Mutating an antibody Fv against a PcfJ domain-containing protein

The starting design was an antibody Fv set against a PcfJ domain-containing protein from Vibrionaceae, possibly just one domain of it. All structures and changes in binding were computed, and none was measured in the lab.

Target sequence: MHDVWSARQIDIRFEAVNPEKTEVPYPKCLADGYGISQIVDFEDLCAEAKEQLHCIAVYHNRIAAGHYAAFRMEYPERMTIGVSINPKKAYSYEVQQIAGYKNAVPSEETRKVVHEWFDACKSIYLSSKP

Starting design: VH: QVQLQHSGGGLEQPGGSLRISCAASGFTLSSNMFSWVRQAPGKGLQWVSTIYTSVGLSHYADSVRGRFTVSRDTSKNMVYLQMNSLRVEDTALYYCVKTYLQDSFWGQGTLVTVSS VL: DIQMTQSPATLSVSPGETVTLSCRASQSVHRSLAWYRHKAGQAPMILVSGASYRASGAPARFSGSGYGTEFTLTITSLQSEDFAVYYCLQDVHPPFTFGQGTKVEVK

Predicted complex (target, then binder):
């Protein structure tokens, strides 16, 4: 059984268990483009979870620590994208999940666009290394 | 080096058709987003259409939906805009725009004039 | 559709001055906001994308900021090529929409 965001609406009491600073922007990673942009802080993460009715906000501490990143896709299909990060390895990013409203599954075309976005980010990273 | 070369353009009558083209060099089309942007005389910039060249998905401004079709031919590195049922208000300088993540690259544009 | 409103409409300034241009979106575009400079007779040139990322090839004197609905472009030490029209563009919610432009002209 793979790890999937819950379809339940976010429970605000959850924040009391995660007391980390919610005002500090998340570490920037990858690049925006192709209708995809990074979720920038905890307020933005909670807004995404509320709009999409899934539990991405439980990932706050992982995102703040740089082990995960969340992205908003506005077109061609409205999706949330989760990317796992292993900070101990050079460029160890993996698209872990793509889910829409109430964890709706993306179309095949949308999945291809997300992976092309992800591959373009990798190409930029590799071409900019010393 | 990314380069976008326009072709096509010219004068048409209202109700006519015209195809304008954009030849791409310095990259392949398979992983890019292309847009057409126009500027009517004395007006600002207006987005017209966008295509994801790898999957062929496209979007259009309301003013051209149903009349214009954006397409690509990856074997020729070409992007096209087929303009049907032309109107006088379609008169503009048409730019082809390649977007690669956060960068954009613009051609020099081609003029389309629609008049009786 | 998202309406993009630029201010001022026209700005009369001298070379070497520092100016700030404004762009307001009718609803949040998060950070998906680009700035373009458009000189007559030339193709538009991207200066900033993602609200604050200076585009490759854009001079260092350009900087952008903002999030959500309020955005600015700052140009330090204006050069002769900077007397042009500037457009903001939201590029996240089709139909993508430009602001109406700010003309920067010599005083």
């Amino acid at each position: 059984m793979h790890d999937v965001w819950s379809a339940r609406q976010i429970d605000i009491r959850f924040e009391a268990v995660n007391p980390e600073k919610t005002e500090v922007p998340y570490p920037k990673c990858l690049a925006d483009g192709y209708g995809i942009s990074q979720i920038v802080d905890f307020e933005d993460l909670c807004a995404e979870a509320k709009e999409q009715l899934h539990c991405i906000a439980v990932y706050h501490n992982r995102i703040a620590a740089g082990h995960y990143a969340a992205f908003r896709m506005e077109y061609p299909e409205r999706m949330t994208i989760g990317v796992s990060i292993n900070p101990k390895k050079a460029y160890s990013y993996e698209v872990q999940q793509i889910a829409g409203y109430k964890n709706a599954v993306p179309s095949e075309e949308t999945r291809k666009v997300v992976h092309e976005w992800f591959d373009a980010c990798k190409s930029i990273y590799l071409s900019s290394k010393p | 080096q990314v380069q976008l070369q326009h072709s096509g353009g010219g004068l048409e009558q209202p109700g006519g058709s015209l195809r304008i083209s954009c030849a791409a060099s310095g990259f392949t089309l398979s992983s890019n987003m292309f847009s057409w942007v126009r500027q009517a005389p004395g007006k600002g910039l207006q987005w017209v259409s966008t295509i994801y060249t790898s999957v062929g998905l496209s979007h259009y401004a309301d003013s051209v939906r149903g009349r214009f079709t954006v397409s690509r031919d990856t074997s020729k590195n070409m992007v096209y805009l087929q303009m049907n049922s032309l109107r006088v208000e379609d008169t503009a300088l048409y730019y082809c725009v390649k977007t690669y993540l956060q960068d954009s690259f613009w051609g020099q544009g081609t003029l389309v004039t629609v008049s009786s | 559709d998202i309406q993009m409103t630029q201010s001022p409409a026209t700005l009369s300034v001298s070379p070497g001055e520092t100016v700030t241009l404004s762009c307001r979106a009718s609803q949040s575009v998060h950070r998906s906001l680009a700035w373009y400079r458009h000189k007559a007779g030339q193709a538009p040139m991207i200066l900033v994308s993602g609200a604050s990322y200076r585009a490759s090839g854009a001079p260092a004197r350009f900087s952008g900021s903002g999030y959500g609905t309020e955005f600015t472009l700052t140009i330090t030490s204006l050069q002769s090529e900077d007397f042009a029209v500037y457009y903001c563009l939201q590029d996240v919610h089709p139909p993508f929409t430009f602001g109406q432009g700010t003309k920067v002209e010599v005083k």

Binder residues are labelled HC (heavy chain) or LC (light chain), and unlabelled residues belong to the target. Numbering is sequential along each chain and follows no antibody scheme.

The HC covered a largely nonpolar surface. HC L101, in CDR-H3, lay among target A31, Y34, A120, C121 and I124. In CDR-H2, HC Y52 rested against Y34, Y75, P76 and V113 and hydrogen-bonded to the Y34 backbone, while HC S54 hydrogen-bonded to E116. The LC met more charged ground: LC R31 formed a salt bridge with D32, and LC H30 and LC Y67 hydrogen-bonded to R72 and D44, respectively. This design served as the first lead.

Candidate 1 changed L to H at HC position 57 and R to F at LC position 31. It was strongly disfavored by the calculation. HC L57 had rested on P76 and E109, and LC R31 had touched V40 while pairing with D32. The variant could not be placed reliably, so its contacts were unknown, but phenylalanine cannot replace a salt bridge.

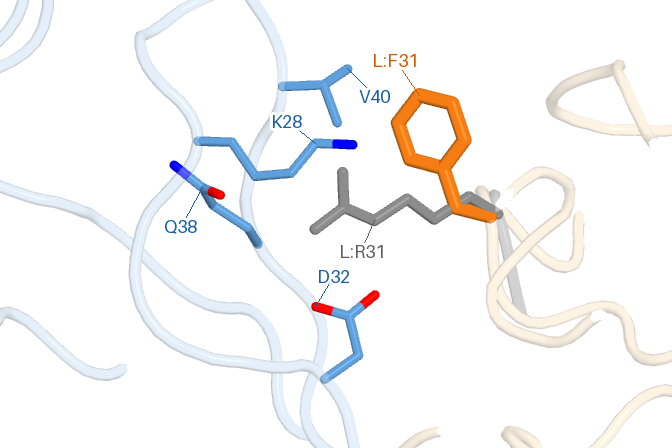
R to F at LC position 31, overlaid on the earlier pose, with the old side chain gray, the new one orange and target K28, D32, Q38 and V40 blue. In every panel, a dashed line is a polar contact in that particular model; a bond that most other predictions lack is treated as absent in the text.

Candidate 2 combined Q to D at HC position 102, R to W at LC position 31 and Y to W at LC position 53. The set was computed to be highly unfavorable, and no dependable pose emerged. HC Q102 and LC R31 had both contacted D32, and LC Y53 had leaned on K28. Removing a positive charge near D32 while adding a negative one plausibly contributed.

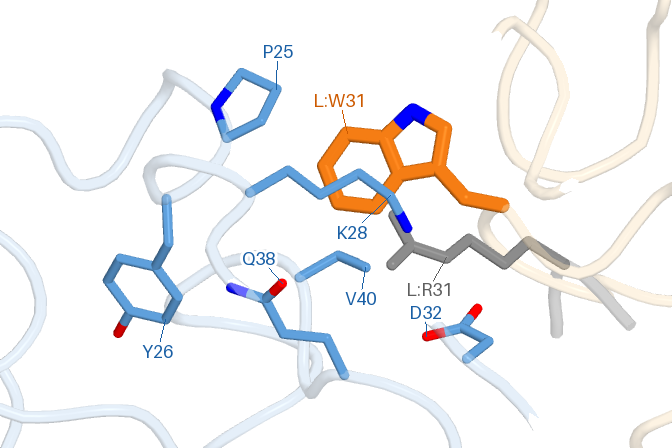
R to W at LC position 31, with target K28, D32, Q38 and V40.

Candidate 3 carried three HC mutations: S to K at position 54, Y to I at position 100 and L to Y at position 101. It was far inferior by the score. HC K54 gained a salt bridge with D119, but HC I100 lost A120, and HC Y101 kept only A31 and I124. New polar contacts, here and elsewhere, apparently could not repay the lost nonpolar packing.

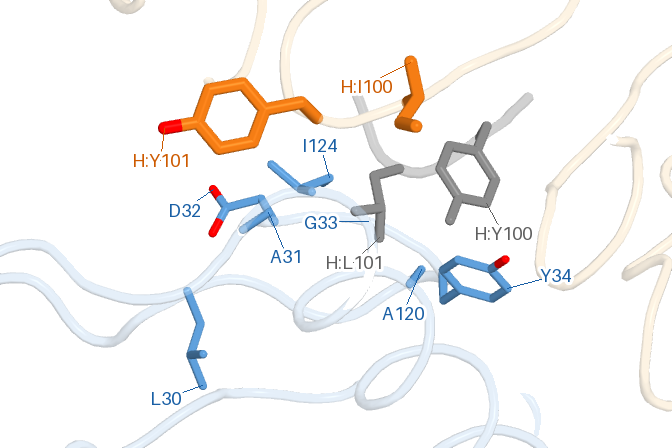
L to Y at HC position 101 and Y to I at HC position 100, with target A31, Y34, A120 and I124.

Candidate 4 altered the LC, with S to Y at position 32, D to F at position 91 and P to T at position 94. These mutations were expected to reduce affinity sharply. LC S32 had only grazed S37, and LC D91 had only grazed Y75, against which LC P94 sat. The new rings may have crowded the interface, though the pose was too uncertain to show this.

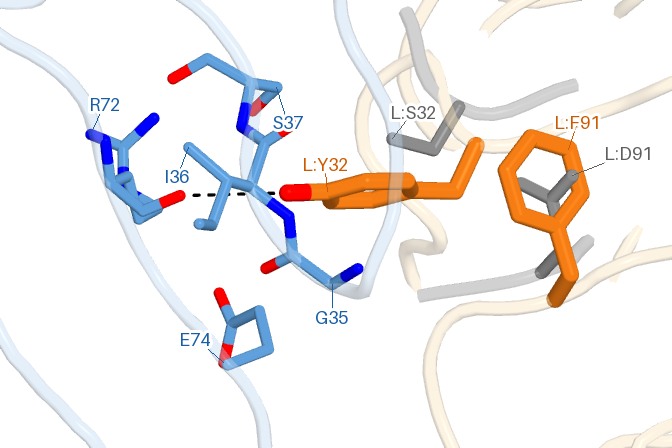
S to Y at LC position 32 and D to F at LC position 91, with target G35, I36, S37, R72 and E74.

Candidate 5 introduced Y to E at HC position 52, L to F at HC position 57 and F to R at LC position 96. The calculation heavily disfavored it. HC F57 still reached P76, and LC R96 traded packing against Y75 for a hydrogen bond. HC E52, however, gave up the tyrosine's contacts and brought a negative charge close to E116, a likely source of repulsion.

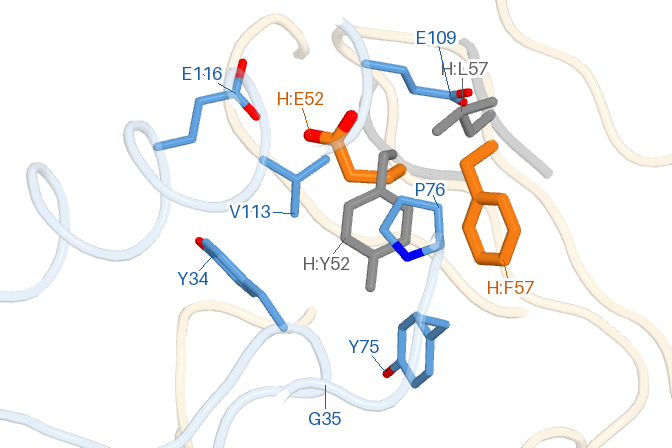
Y to E at HC position 52 and L to F at HC position 57, with target Y34, Y75, P76, V113 and E116.

Candidate 6 changed Q to L at HC position 102, H to Y at LC position 30 and H to K at LC position 93. It was favored by the calculation and became the current lead, with all three mutations carried forward. HC L102 settled against A31, whereas the glutamine had touched D32. LC Y30 stayed on R72 without the histidine's hydrogen bond, and LC K93 largely let go of E74. HC L101 gained a backbone hydrogen bond to Y34, while HC Y52 lost its contacts with Y34 and P76. Matching leucine to alanine may have helped, but no single mutation could be credited.

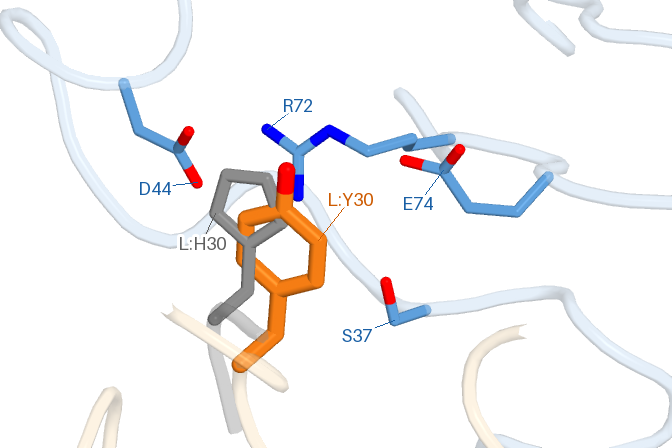
H to Y at LC position 30, with target S37, D44, R72 and E74.

Candidate 7 paired S to D at LC position 32 with F to V at LC position 96. Relative to the current lead, this was expected to hurt considerably. LC D32, like the serine, made only glancing contact, and LC V96 no longer reached Y75. Losing the aromatic contact or adding an unpaired charge could each have been costly.

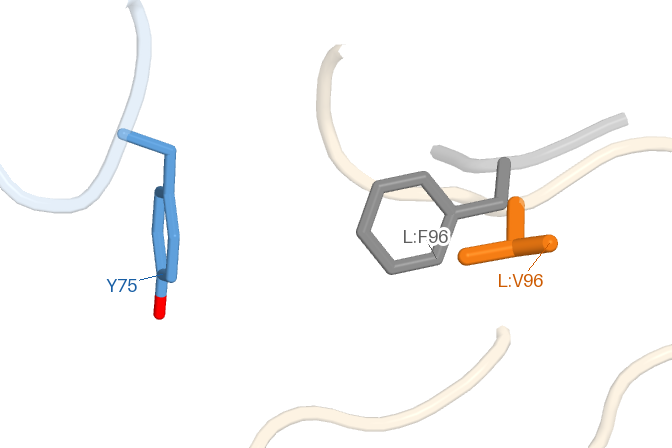
F to V at LC position 96, with target Y75.

Candidate 8 tested S to Y at LC position 32 alone. It was computed to be very unfavorable. Where serine had just brushed S37, tyrosine lay along G35, I36 and S37 and hydrogen-bonded to the backbone there. Yet HC V55 lost E109, HC L102 lost A31 and LC Y67 lost V40. The larger side chain seemed to win local contacts by displacing the rest of the Fv.

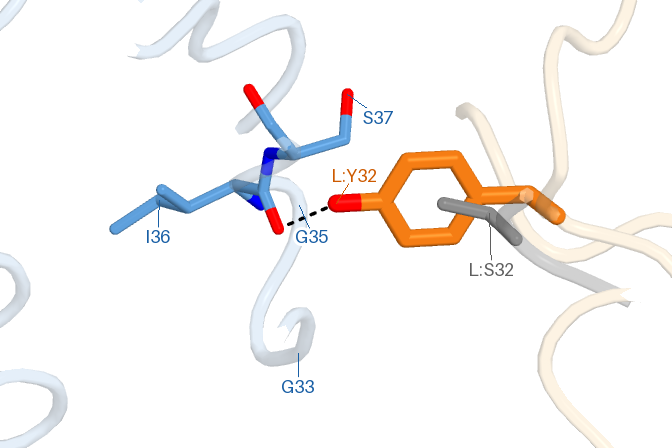
S to Y at LC position 32, with target G33, G35, I36 and S37.

Candidate 9 changed H to G at HC position 59 and T to Q at HC position 99. It was about level by the score, so the current lead stayed. HC G59 gave up most of the histidine's contact with Y75, and HC Q99, like the threonine, scarcely met Y34. HC Y52 regained its hydrogen bond to Y34 and its contact with P76, perhaps offsetting the loss.

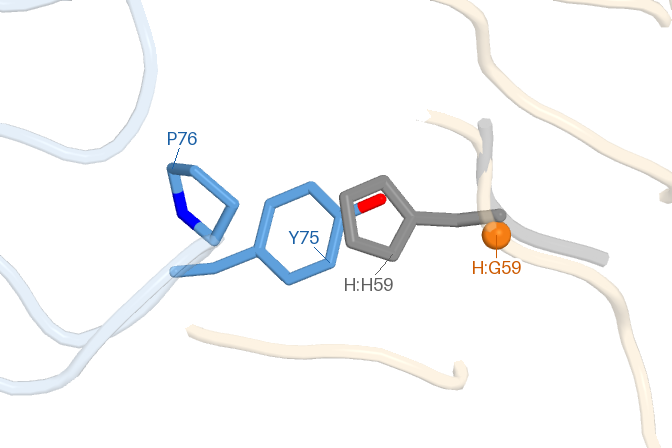
H to G at HC position 59, with target Y75 and P76.

Candidate 10 combined S to N at HC position 54, L to F at HC position 102 and V to I at LC position 92. It was expected to reduce affinity greatly. The new residues kept their respective partners, E116, A31 and E74, and LC I92 added G35. Elsewhere, HC M33 lost Y34, HC V55 lost E109 and HC L101 lost its backbone hydrogen bond, suggesting that the added bulk disturbed the fit.

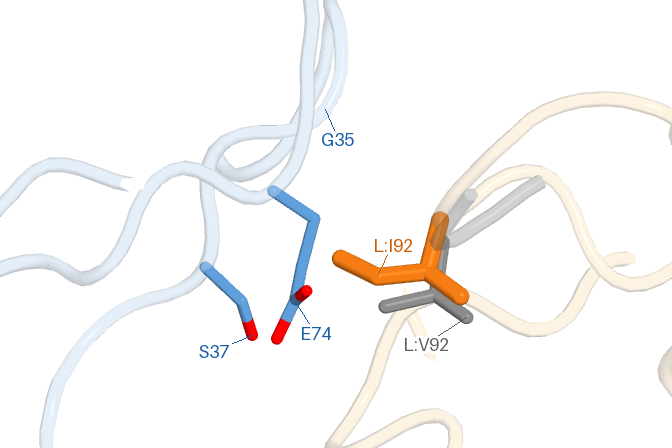
V to I at LC position 92, with target G35, S37 and E74.

Candidate 11 carried Y to N at HC position 100, D to N at LC position 91 and K to R at LC position 93. The calculation found it roughly neutral, and it was not kept. HC N100 lost the tyrosine's contact with A120, LC N91 remained marginal, and LC R93 formed a salt bridge with E74. HC L101 gained packing against Y34 and W117 but lost its backbone hydrogen bond. Gains and losses appeared to cancel.

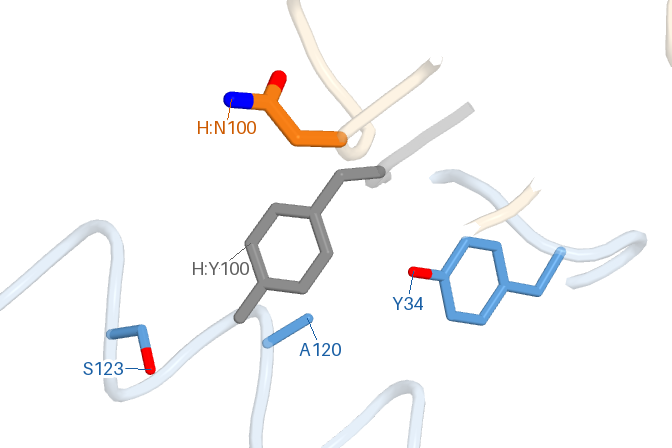
Y to N at HC position 100, with target Y34, A120 and S123.

Candidate 12 altered the HC, with S to K at position 30, Y to E at position 52 and H to S at position 59. By the score, it was much inferior to the current lead. HC K30 stayed peripheral, and HC S59 loosened from Y75. HC E52 lost Y75 and V113 and again sat near E116, strengthening the inference that an acid suited this site poorly.

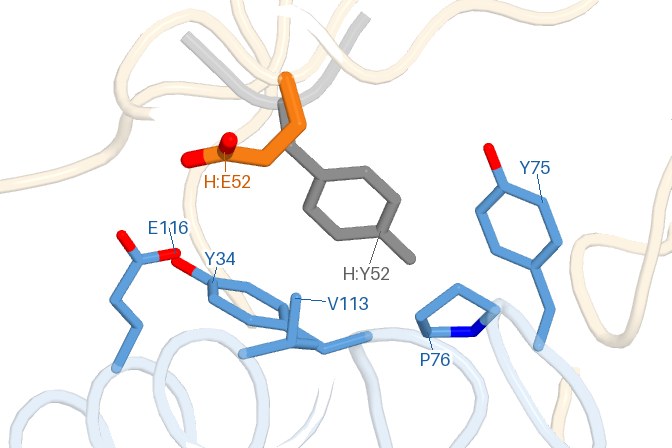
Y to E at HC position 52, with target Y34, Y75, P76, V113 and E116.

Candidate 13 tested Y to F at HC position 52 alone. The mutation was expected to enhance affinity and joined the current lead. The ring kept Y75 and V113 and added Y34, which HC L101 now packed against too, although HC L101 and HC L102 left A31. In the preceding lead the tyrosine had made no hydrogen bond to the target, so removing its hydroxyl probably spared the cost of burying an unpartnered polar group.

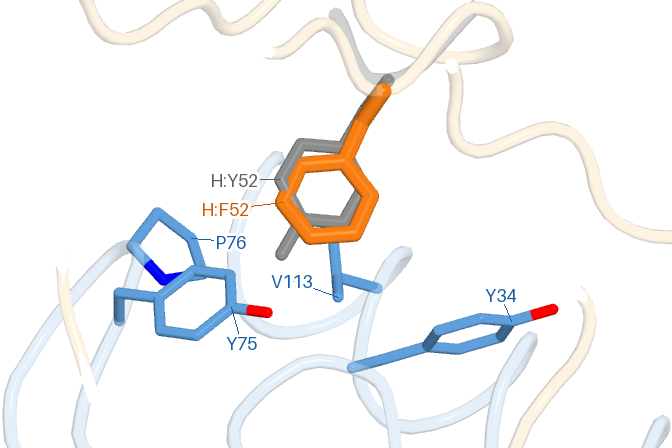
Y to F at HC position 52, with target Y34, Y75, P76 and V113.

Candidate 14 paired Y to A at HC position 100 with V to N at LC position 92. It was superior by the score and became the current lead. Both positions gave up contact: HC A100 left A120 and I124, and LC N92 only skimmed E74. Meanwhile, HC L101 gained A31, G33 and W117. A smaller neighbor may have let that leucine sit deeper, though neither mutation was tested alone.

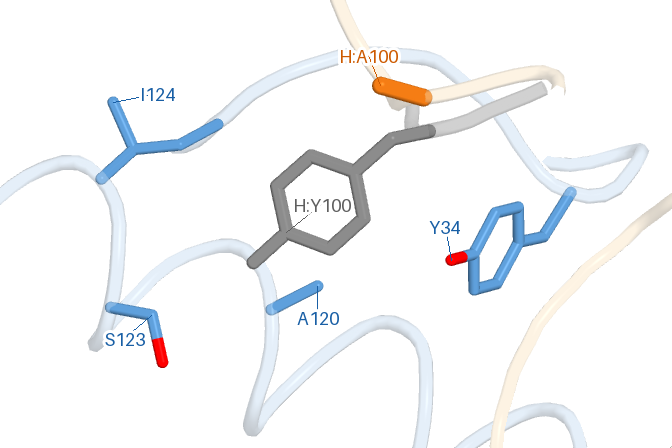
Y to A at HC position 100, with target Y34, A120, S123 and I124.

Candidate 15 changed L to F at HC position 101 and L to I at HC position 102. The pair was computed to be unfavorable. HC F101 kept all the leucine's partners and added D32, whereas HC I102 lost A31 and hardly reached I124. The ring may have been too large, or isoleucine's branching near the backbone may have fitted poorly.

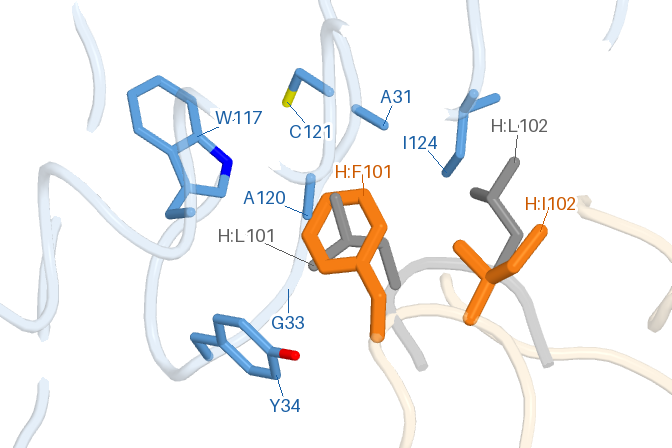
L to F at HC position 101 and L to I at HC position 102, with target A31, Y34, W117, A120 and I124.

Candidate 16 combined S to K at HC position 54, L to N at HC position 101 and N to E at LC position 92. It was strongly disfavored by the calculation, which gave no trustworthy placement. HC S54 had bonded to E116, HC L101 had filled the patch around W117, and LC N92 had lain near E74. A polar amide in that patch and an acid beside E74 were both plausible liabilities.

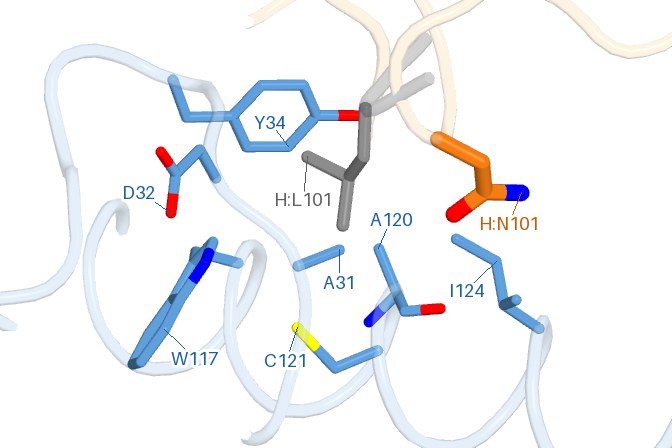
L to N at HC position 101, overlaid on the earlier pose, with target A31, Y34, W117, A120, C121 and I124.

The best design overall was candidate 14, far superior to the start by the score and with a confidently predicted interface. Its new residues were HC F52, HC A100, HC L102, LC Y30, LC N92 and LC K93.

Final design: VH: QVQLQHSGGGLEQPGGSLRISCAASGFTLSSNMFSWVRQAPGKGLQWVSTIFTSVGLSHYADSVRGRFTVSRDTSKNMVYLQMNSLRVEDTALYYCVKTALLDSFWGQGTLVTVSS VL: DIQMTQSPATLSVSPGETVTLSCRASQSVYRSLAWYRHKAGQAPMILVSGASYRASGAPARFSGSGYGTEFTLTITSLQSEDFAVYYCLQDNKPPFTFGQGTKVEVK

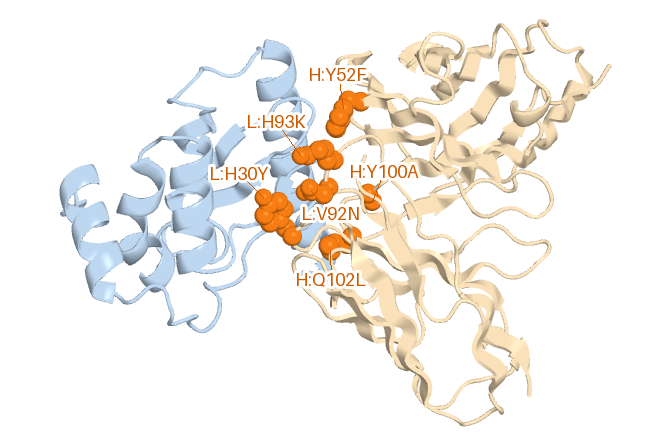
The whole final complex, with the target pale blue, the binder pale orange and side chains that differ from the start as orange spheres.

Against this target, the predictions favored a closely fitted nonpolar core. That meant leucine at HC position 101 for the patch formed by A31, Y34, W117, A120, C121 and I124, and phenylalanine at HC position 52 against Y34, Y75, P76 and V113. Leucine at HC position 102 and alanine at HC position 100 were also favored, though only in combination with other mutations. Around this core, the best model kept LC P94 and LC F96 on Y75, a small hydrogen-bonding serine at HC position 54 for E116, a positive arginine at LC position 31 for D32, and LC Y67 bonded to D44.

The calculation disfavored a bulky ring at LC position 32. It also disfavored combinations that put an acid at HC position 52, a polar or aromatic residue at HC position 101, a larger residue at HC position 54 or an aromatic one at LC position 31. Overall, it preferred side chains that left the core well seated to those that merely added contacts of their own.